# Redesigning a nanobody against a PqqD family protein

Target, a PqqD family protein from Sphingomicrobium: MAKAPLNLTPDTRIRQNQAVPTGRVDGELMALDPKAGEVFGLDPIATIVWDRIGSGTTIAALVEAITQSHDVAPDQCLADILPFLEQAVAAGLVVVEP

Starting nanobody, numbered sequentially along its chain: QVQLVESGGGSAQPGGSLRLSCAVSGSIDSVDAVGWFRQAPGKQRELVARIYASGDSTNYADSVKGRFTISRDNGWNTVYLQSNSLKPEDSAVYYCNVRLYDPALHIFRGYWGQGTQVTVSS

Here is the predicted structure of the unmutated complex.
């Protein structure tokens, strides 16, 4: 079964996948996918992004929250975090909501 | 995308030595660290030794310091654990772990081998 292309836009709603076991080592988030045998680590930037996703947000709201606390333009912020968001959804760490 | 094969395990007498090898293949351009972990029956998996890409710095569990040495070849294709002065408490399945880092994606990915048994007689 082929995966559908992932198309994240500012209006897309996302949330943390609460079913994934997580923990922190030296302030960096670690997540386990026991079926795939992979352990995902998030660097400091990705950890901030993941924490701000929480139980749900649009990508636009996520970018707004980050740019209020960091000196970065919204378009640049989106470009910086979008590759991580796409990977996190593909890995099942982040869930896209209707 | 990354495959790991451990070898070099087996039986040893107390005070003996074994050299474990981890053959690493696949997409290894972004290795951040390679380490050895071990798990004895009924115990949690624990770090034994790790070597980092940054300056080949190393980290050892207190229980093996001065007895075990981690090293690698020039290309990260083989990582070794020289295990000297072996004790019965070193008996465990030893696993190799490769950690890759993608700074553009802001993630670390870990891959595990299937393990090699080390048994030190009492």
């Amino acid at each position: 079964m082929a995966k559908a292309p992932l198309n994240l836009t500012p209006d897309t709603r996302i949330r943390q996948n609460q079913a994934v076991p997580t923990g922190r080592v030296d302030g960096e988030l670690m997540a386990l996918d026991p079926k795939a045998g992979e352990v995902f680590g998030l660097d400091p930037i990705a950890t901030i992004v993941w924490d701000r996703i929480g139980s749900g947000t649009t990508i636009a709201a996520l970018v707004e929250a980050i740019t209020q606390s960091h000196d970065v333009a919204p378009d640049q912020c989106l470009a910086d975090i979008l590759p991580f968001l796409e990977q996190a959804v593909a890995a099942g760490l982040v869930v896209v909501e209707p | 995308q990354v495959q790991l094969v451990e070898s070099g395990g087996g039986s040893a007498q107390p005070g003996g030595s074994l050299r474990l090898s981890c053959a690493v293949s696949g997409s290894i351009d972004s290795v951040d660290a390679v380490g050895w972990f071990r798990q004895a029956p009924g115990k949690q998996r624990e770090l034994v030794a790790r070597i980092y890409a940054s300056g080949d710095s190393t980290n050892y569990a207190d229980s093996v310091k001065g007895r075990f040495t981690i090293s690698r070849d020039n290309g990260w294709n083989t990582v070794y654990l020289q295990s000297n002065s072996l004790k019965p408490e070193d008996s465990a399945v030893y696993y190799c772990n490769v950690r890759l880092y993608d700074p553009a994606l802001h993630i670390f990915r870990g891959y595990w081998g299937q393990g090699t048994q080390v048994t030190v007689s009492s």

All structures here are computed, and every outcome is a prediction from the modelled interface rather than a measurement.

## Design 1: Y101→W + F108→N + R109→Y

Is the predicted effect of these CDR3 replacements on affinity positive, negative, or null?

Result: Negative, so the starting nanobody remains the baseline. Its Y101 hydrogen-bonds to target D43, F108 lies against target G41, L42 and D43, and R109 forms a salt bridge with target E38. The variant cannot be placed reliably, so its contacts are unknown.

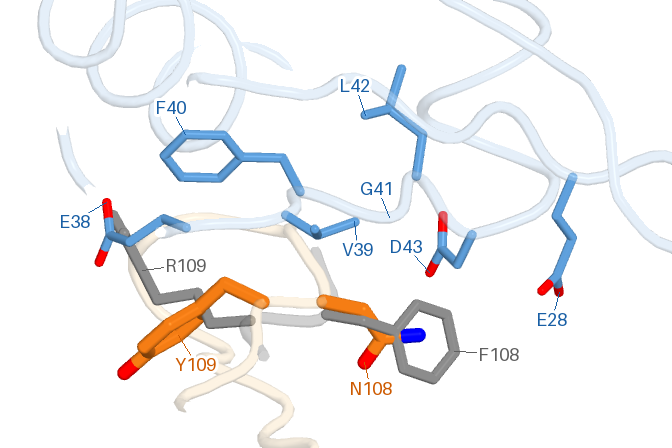
F108→N + R109→Y overlaid on the baseline pose near target E38, F40 and G41, with old side chains gray, new ones orange and target residues blue. Each close-up shows one of several predicted models, with close polar atoms joined by dashes; the discussion ignores those that don't recur across predictions.

## Design 2: I107→L + F108→L

How is this variant expected to bind compared with the baseline?

Result: More weakly. In the baseline, CDR3 residue I107 rests against target F40 and F84. The leucines preserve hydrophobicity yet yield no dependable pose, suggesting that shape also matters here.

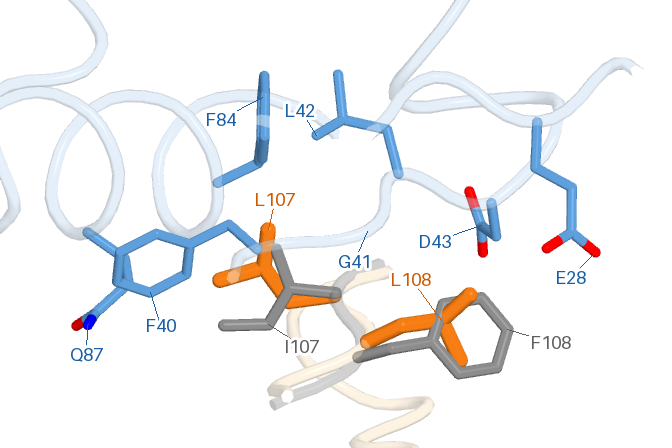
I107→L + F108→L near target F40, L42 and F84.

## Design 3: V31→I + L105→K + H106→G

In which direction are these replacements predicted to shift affinity?

Result: Downward. V31 in CDR1 has no stable target contact. In CDR3, L105 touches target P83, while H106 hydrogen-bonds to target D43 and nestles against target I45 and A46. Glycine removes that side chain, a plausible cost, though the new binding mode is uncertain.

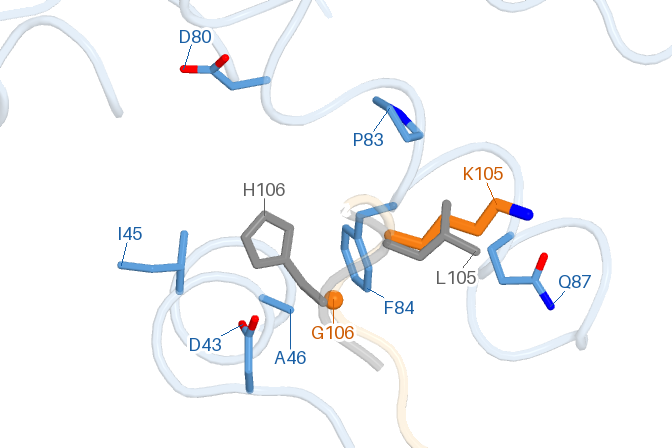
L105→K + H106→G near target D43, I45, A46 and P83.

## Design 4: L105→E + F108→I + R109→S

Is the computed effect on affinity positive, negative, or null?

Result: Negative. The binder gives up the ring beside target G41 and the charge paired with target E38. No convincing pose emerges, but a more negative loop may suit this acidic surface poorly.

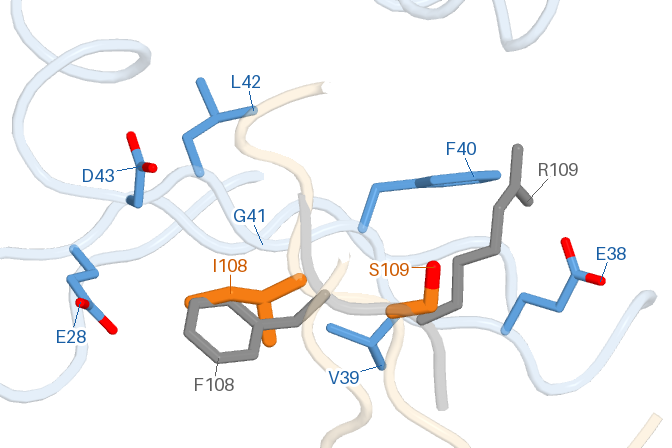
F108→I + R109→S near target E38, F40 and G41.

## Design 5: Y101→E + H106→A

How does this variant's modelled binding compare with the baseline's?

Result: It is weaker. Both original side chains hydrogen-bond to target D43. Alanine's cannot, and glutamate could repel the aspartate, although there is no trustworthy pose to confirm either explanation.

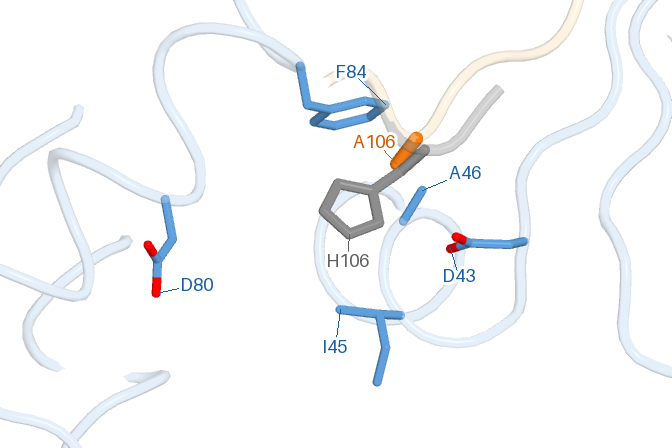
H106→A near target D43, I45 and A46.

## Design 6: H106→T + R109→T + G110→S

Which way is affinity expected to move?

Result: Downward, leaving the baseline unchanged. The replacements remove the histidine at target D43 and the arginine at target E38, and add a side chain to G110, whose backbone pairs with target V39. Without a reliable pose, the contacts cannot single out a cause.

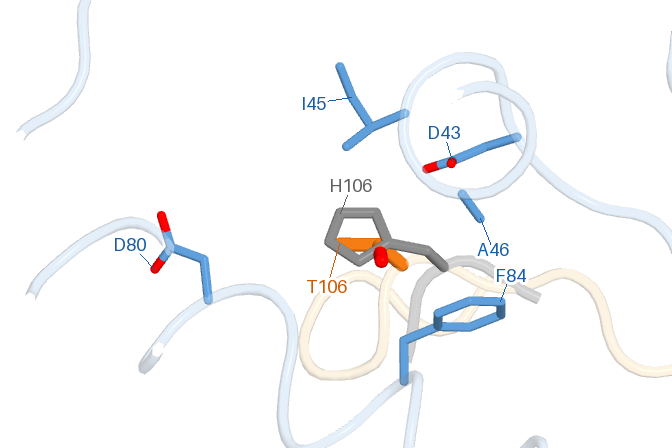
H106→T near target D43, I45 and A46.

## Design 7: L105→T + R109→P + G110→H

Is the predicted change in affinity positive, negative, or null?

Result: Roughly null, so the baseline stays. T105 still touches target P83. H110 keeps the backbone bond to target V39, hydrogen-bonds to target E28 and leans on target M30. Binder F37, L47 and R99 gain contacts with target V25, D26 and E28, respectively. However, P109 loses the salt bridge and only grazes target F40, which may cancel those gains.

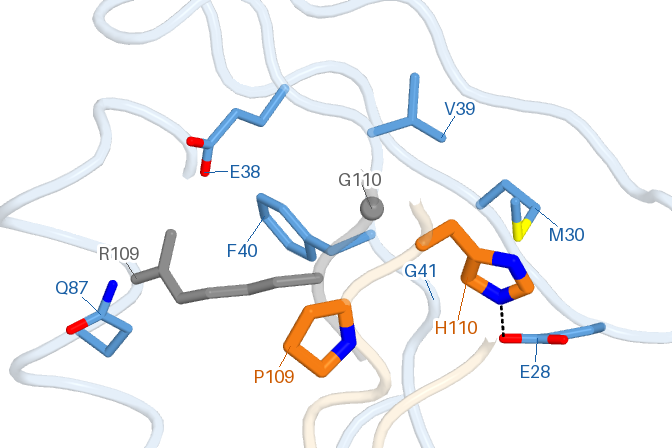
R109→P + G110→H near target E28, M30, V39 and F40.

## Design 8: L105→T + G110→H

How is this variant predicted to bind relative to the baseline?

Result: Far more tightly, and it becomes the baseline. T105 contacts target Q87 in place of P83. H110 again reaches target E28 and M30, which glycine did not. The framework contacts of F37 and L47 return, as does R99's salt bridge to target E28. Only position 109 differs from design 7, so proline erased the benefit there, perhaps by constraining the backbone beside the target strand.

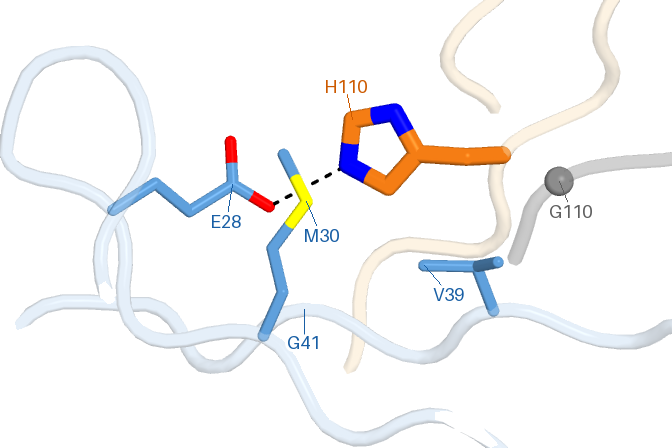
G110→H near target E28, M30 and V39.

## Design 9: R50→Y + H110→N

Is the expected effect on affinity positive, negative, or null?

Result: Strongly negative. R50 in CDR2 only brushes target E28, whereas H110 hydrogen-bonds to it and covers target M30 and V39. Losing the positive charge, the ring or both could matter, but the variant's placement is unresolved.

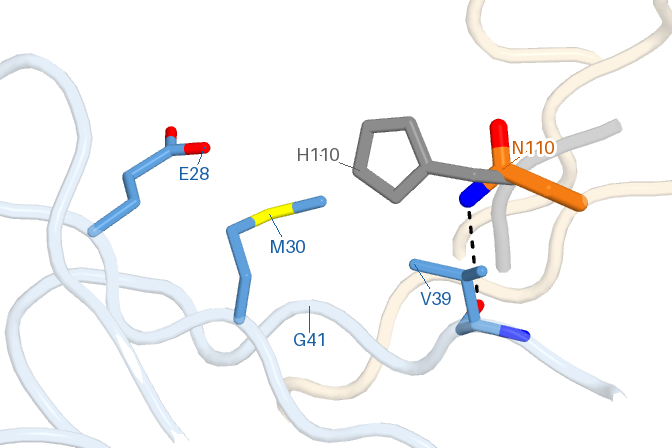
H110→N near target E28, M30 and V39.

## Design 10: A104→R + R109→T

In which direction does computed affinity shift?

Result: Upward, and both replacements join the baseline. In CDR3, R104 settles against target P83, which alanine only skimmed. T109 trades contact with target F40 for target E38, and neighboring binder Y111 gains a hydrogen bond to that glutamate. Binder T105 and H110 add packing against target P83 and E28, respectively. Threonine's preference for extended backbones may help, though neither replacement is tested alone.

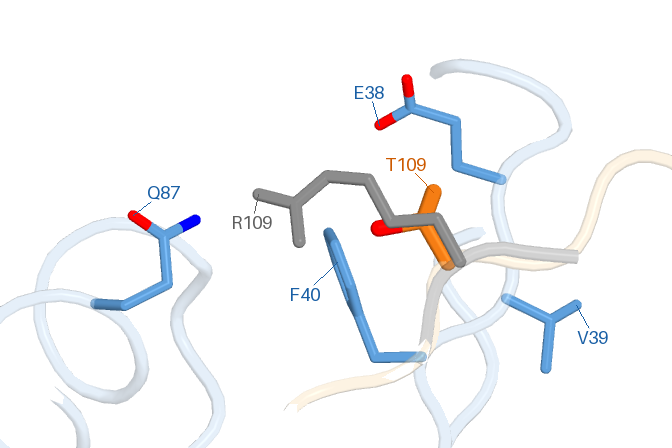
R109→T near target E38, V39 and F40.

## Design 11: T105→E + I107→F + T109→A

How should this variant bind, in the model, compared with the baseline?

Result: Far more weakly. E105 gains a hydrogen bond to target Q87, and F107 additionally reaches target L42, A88 and L93. But binder positions 109 and 111 lose target E38, and R104 loses target P83. The bulkier ring may displace the loop, or alanine may support it poorly; new contacts alone do not guarantee improvement.

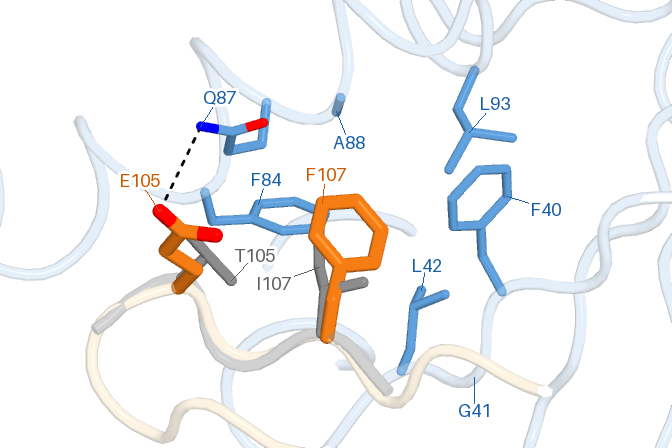
T105→E + I107→F near target F40, F84, Q87 and L93.

## Design 12: V31→L + V34→M + F108→Y

Is the modelled effect on affinity positive, negative, or null?

Result: Positive, and all three enter the baseline. Y108 keeps phenylalanine's contacts, including the backbone bond to target G41, while neither CDR1 position steadily touches the target before or after. Binder R50 gains a salt bridge to target D26, hinting at an indirect effect, but the contacts do not reveal which replacement helps.

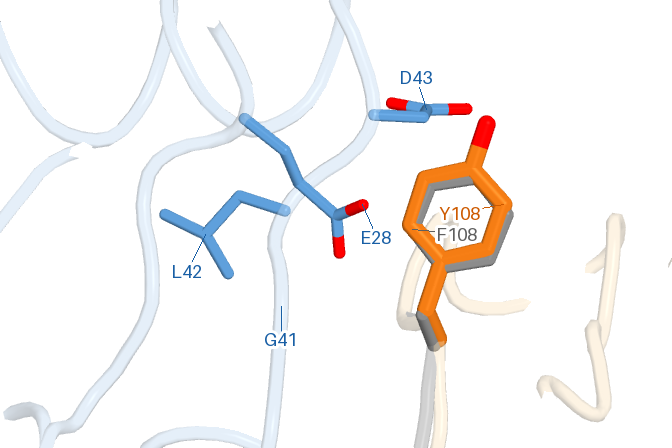
F108→Y near target E28, G41, L42 and D43.

## Design 13: T109→S + H110→N

Which way is this pair predicted to move affinity?

Result: Downward. S109 adds a hydrogen bond to target E38, and N110 retains those to target E28 and V39, but no longer packs against that E28. Hydrogen bonding apparently does not make up for the smaller side chains.

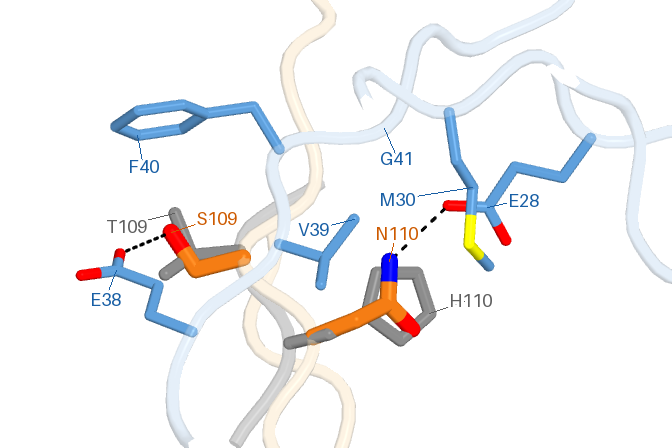
T109→S + H110→N near target E28, M30, E38 and V39.

## Design 14: H106→S + I107→L + Y108→D

How does expected binding compare with the baseline's?

Result: It is far weaker, with no credible pose. The original residues span target D43, F40, F84 and G41. Two rings disappear, and aspartate may be repelled by target E28 and D43.

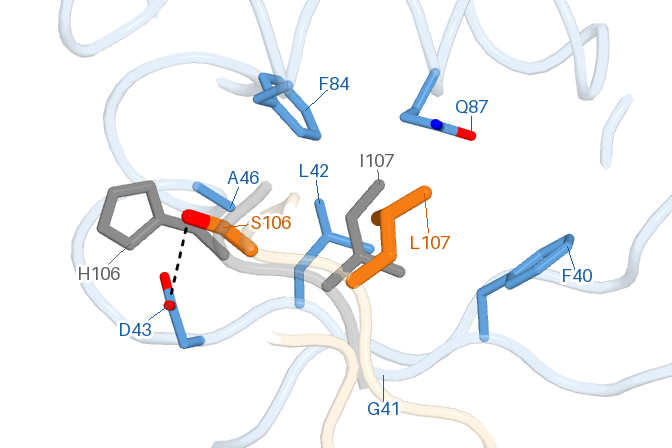
H106→S + I107→L near target F40, D43, A46 and F84.

## Design 15: R99→N + H106→Q + Y108→L

In which direction is affinity expected to shift?

Result: Sharply downward. Asparagine cannot reproduce the salt bridge from CDR3 residue R99 to target E28, and the rings beside target D43 are gone. Any of these losses could contribute, since the variant's contacts cannot be established.

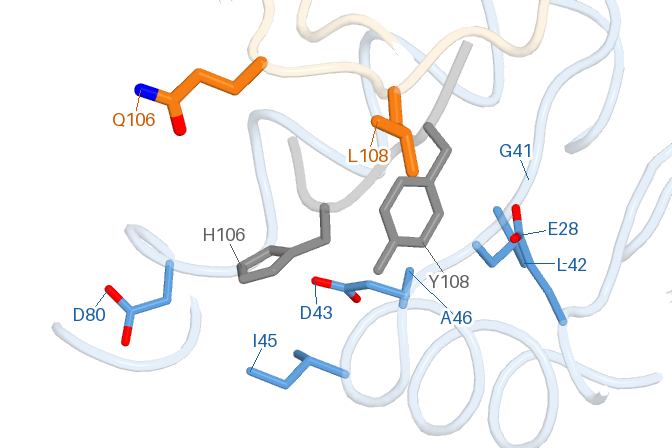
H106→Q + Y108→L overlaid on the baseline pose near target E28, G41, D43 and I45.

## Design 16: R104→S + Y108→H

Is the computed change in affinity positive, negative, or null?

Result: Strongly negative. H108 gains a hydrogen bond to target E28 but loses tyrosine's packing against target L42 and D43. S104 scarcely reaches target P83, and binder T105 loses that contact too. The lost packing probably outweighs the new bond.

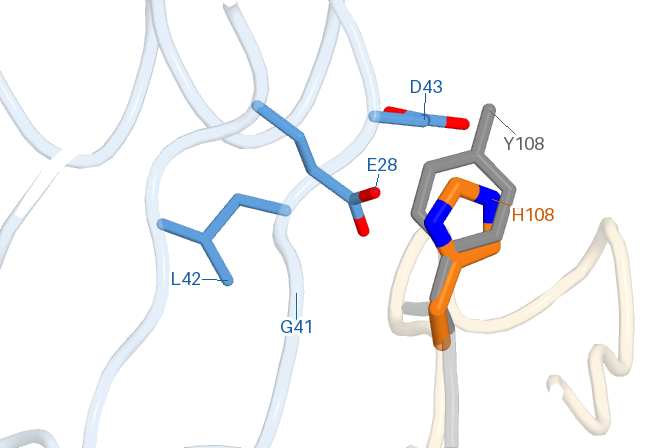
Y108→H near target E28, G41, L42 and D43.

## Design 17: T105→R + I107→N + Y111→K

How is this variant predicted to bind compared with the baseline?

Result: Far more weakly. R105 keeps target P83 and Q87, but polar N107 gives up isoleucine's packing against target F40, F84 and Q87. K111, at the end of CDR3, hardly meets target E38 despite its opposite charge. New contacts from binder N59 to target D26, and from H106 to target D80 and F84, apparently fail to compensate.

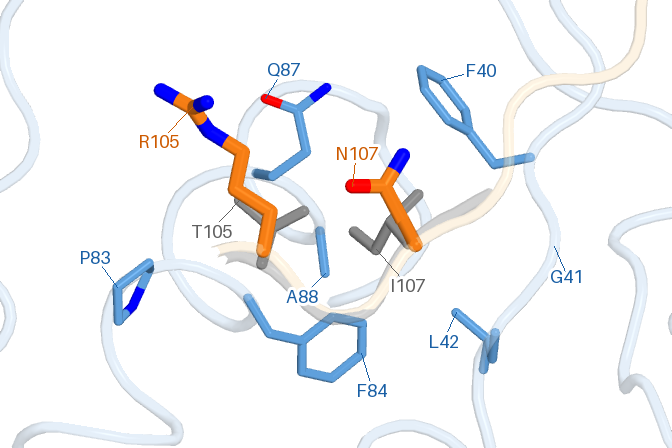
T105→R + I107→N near target F40, P83, F84 and Q87.

## The final design

Design 12 is best overall, with predicted binding far stronger than the starting nanobody's. It carries V31→L + V34→M + A104→R + L105→T + F108→Y + R109→T + G110→H.

Final sequence: QVQLVESGGGSAQPGGSLRLSCAVSGSIDSLDAMGWFRQAPGKQRELVARIYASGDSTNYADSVKGRFTISRDNGWNTVYLQSNSLKPEDSAVYYCNVRLYDPRTHIYTHYWGQGTQVTVSS

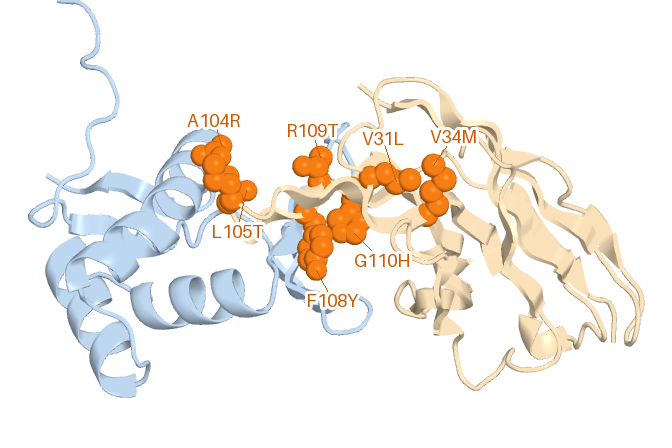
The final complex, with the target pale blue, the binder pale orange and side chains that differ from the start as orange spheres.

## What this target wants

The predictions favor a CDR3 that runs along the target strand, with binder positions 106, 108 and 110 making backbone hydrogen bonds to target D43, G41 and V39. The preferred side chains are histidine at 106 for target D43, isoleucine at 107 for target F40 and F84, tyrosine or phenylalanine at 108, and histidine at 110 for target E28 and M30.

Around this core, they favor R104 and T105 against the target helix at P83, and T109 and Y111 beside target E38. Binder R50, R99 and Y101 supply charged or polar partners for target D26, E28 and D43.

The predictions argue against proline at 109. They also disfavor designs that replace H106, I107 or H110, or put a smaller residue at 108, though that evidence comes from combined replacements. Avoid trading established packing for an extra hydrogen bond.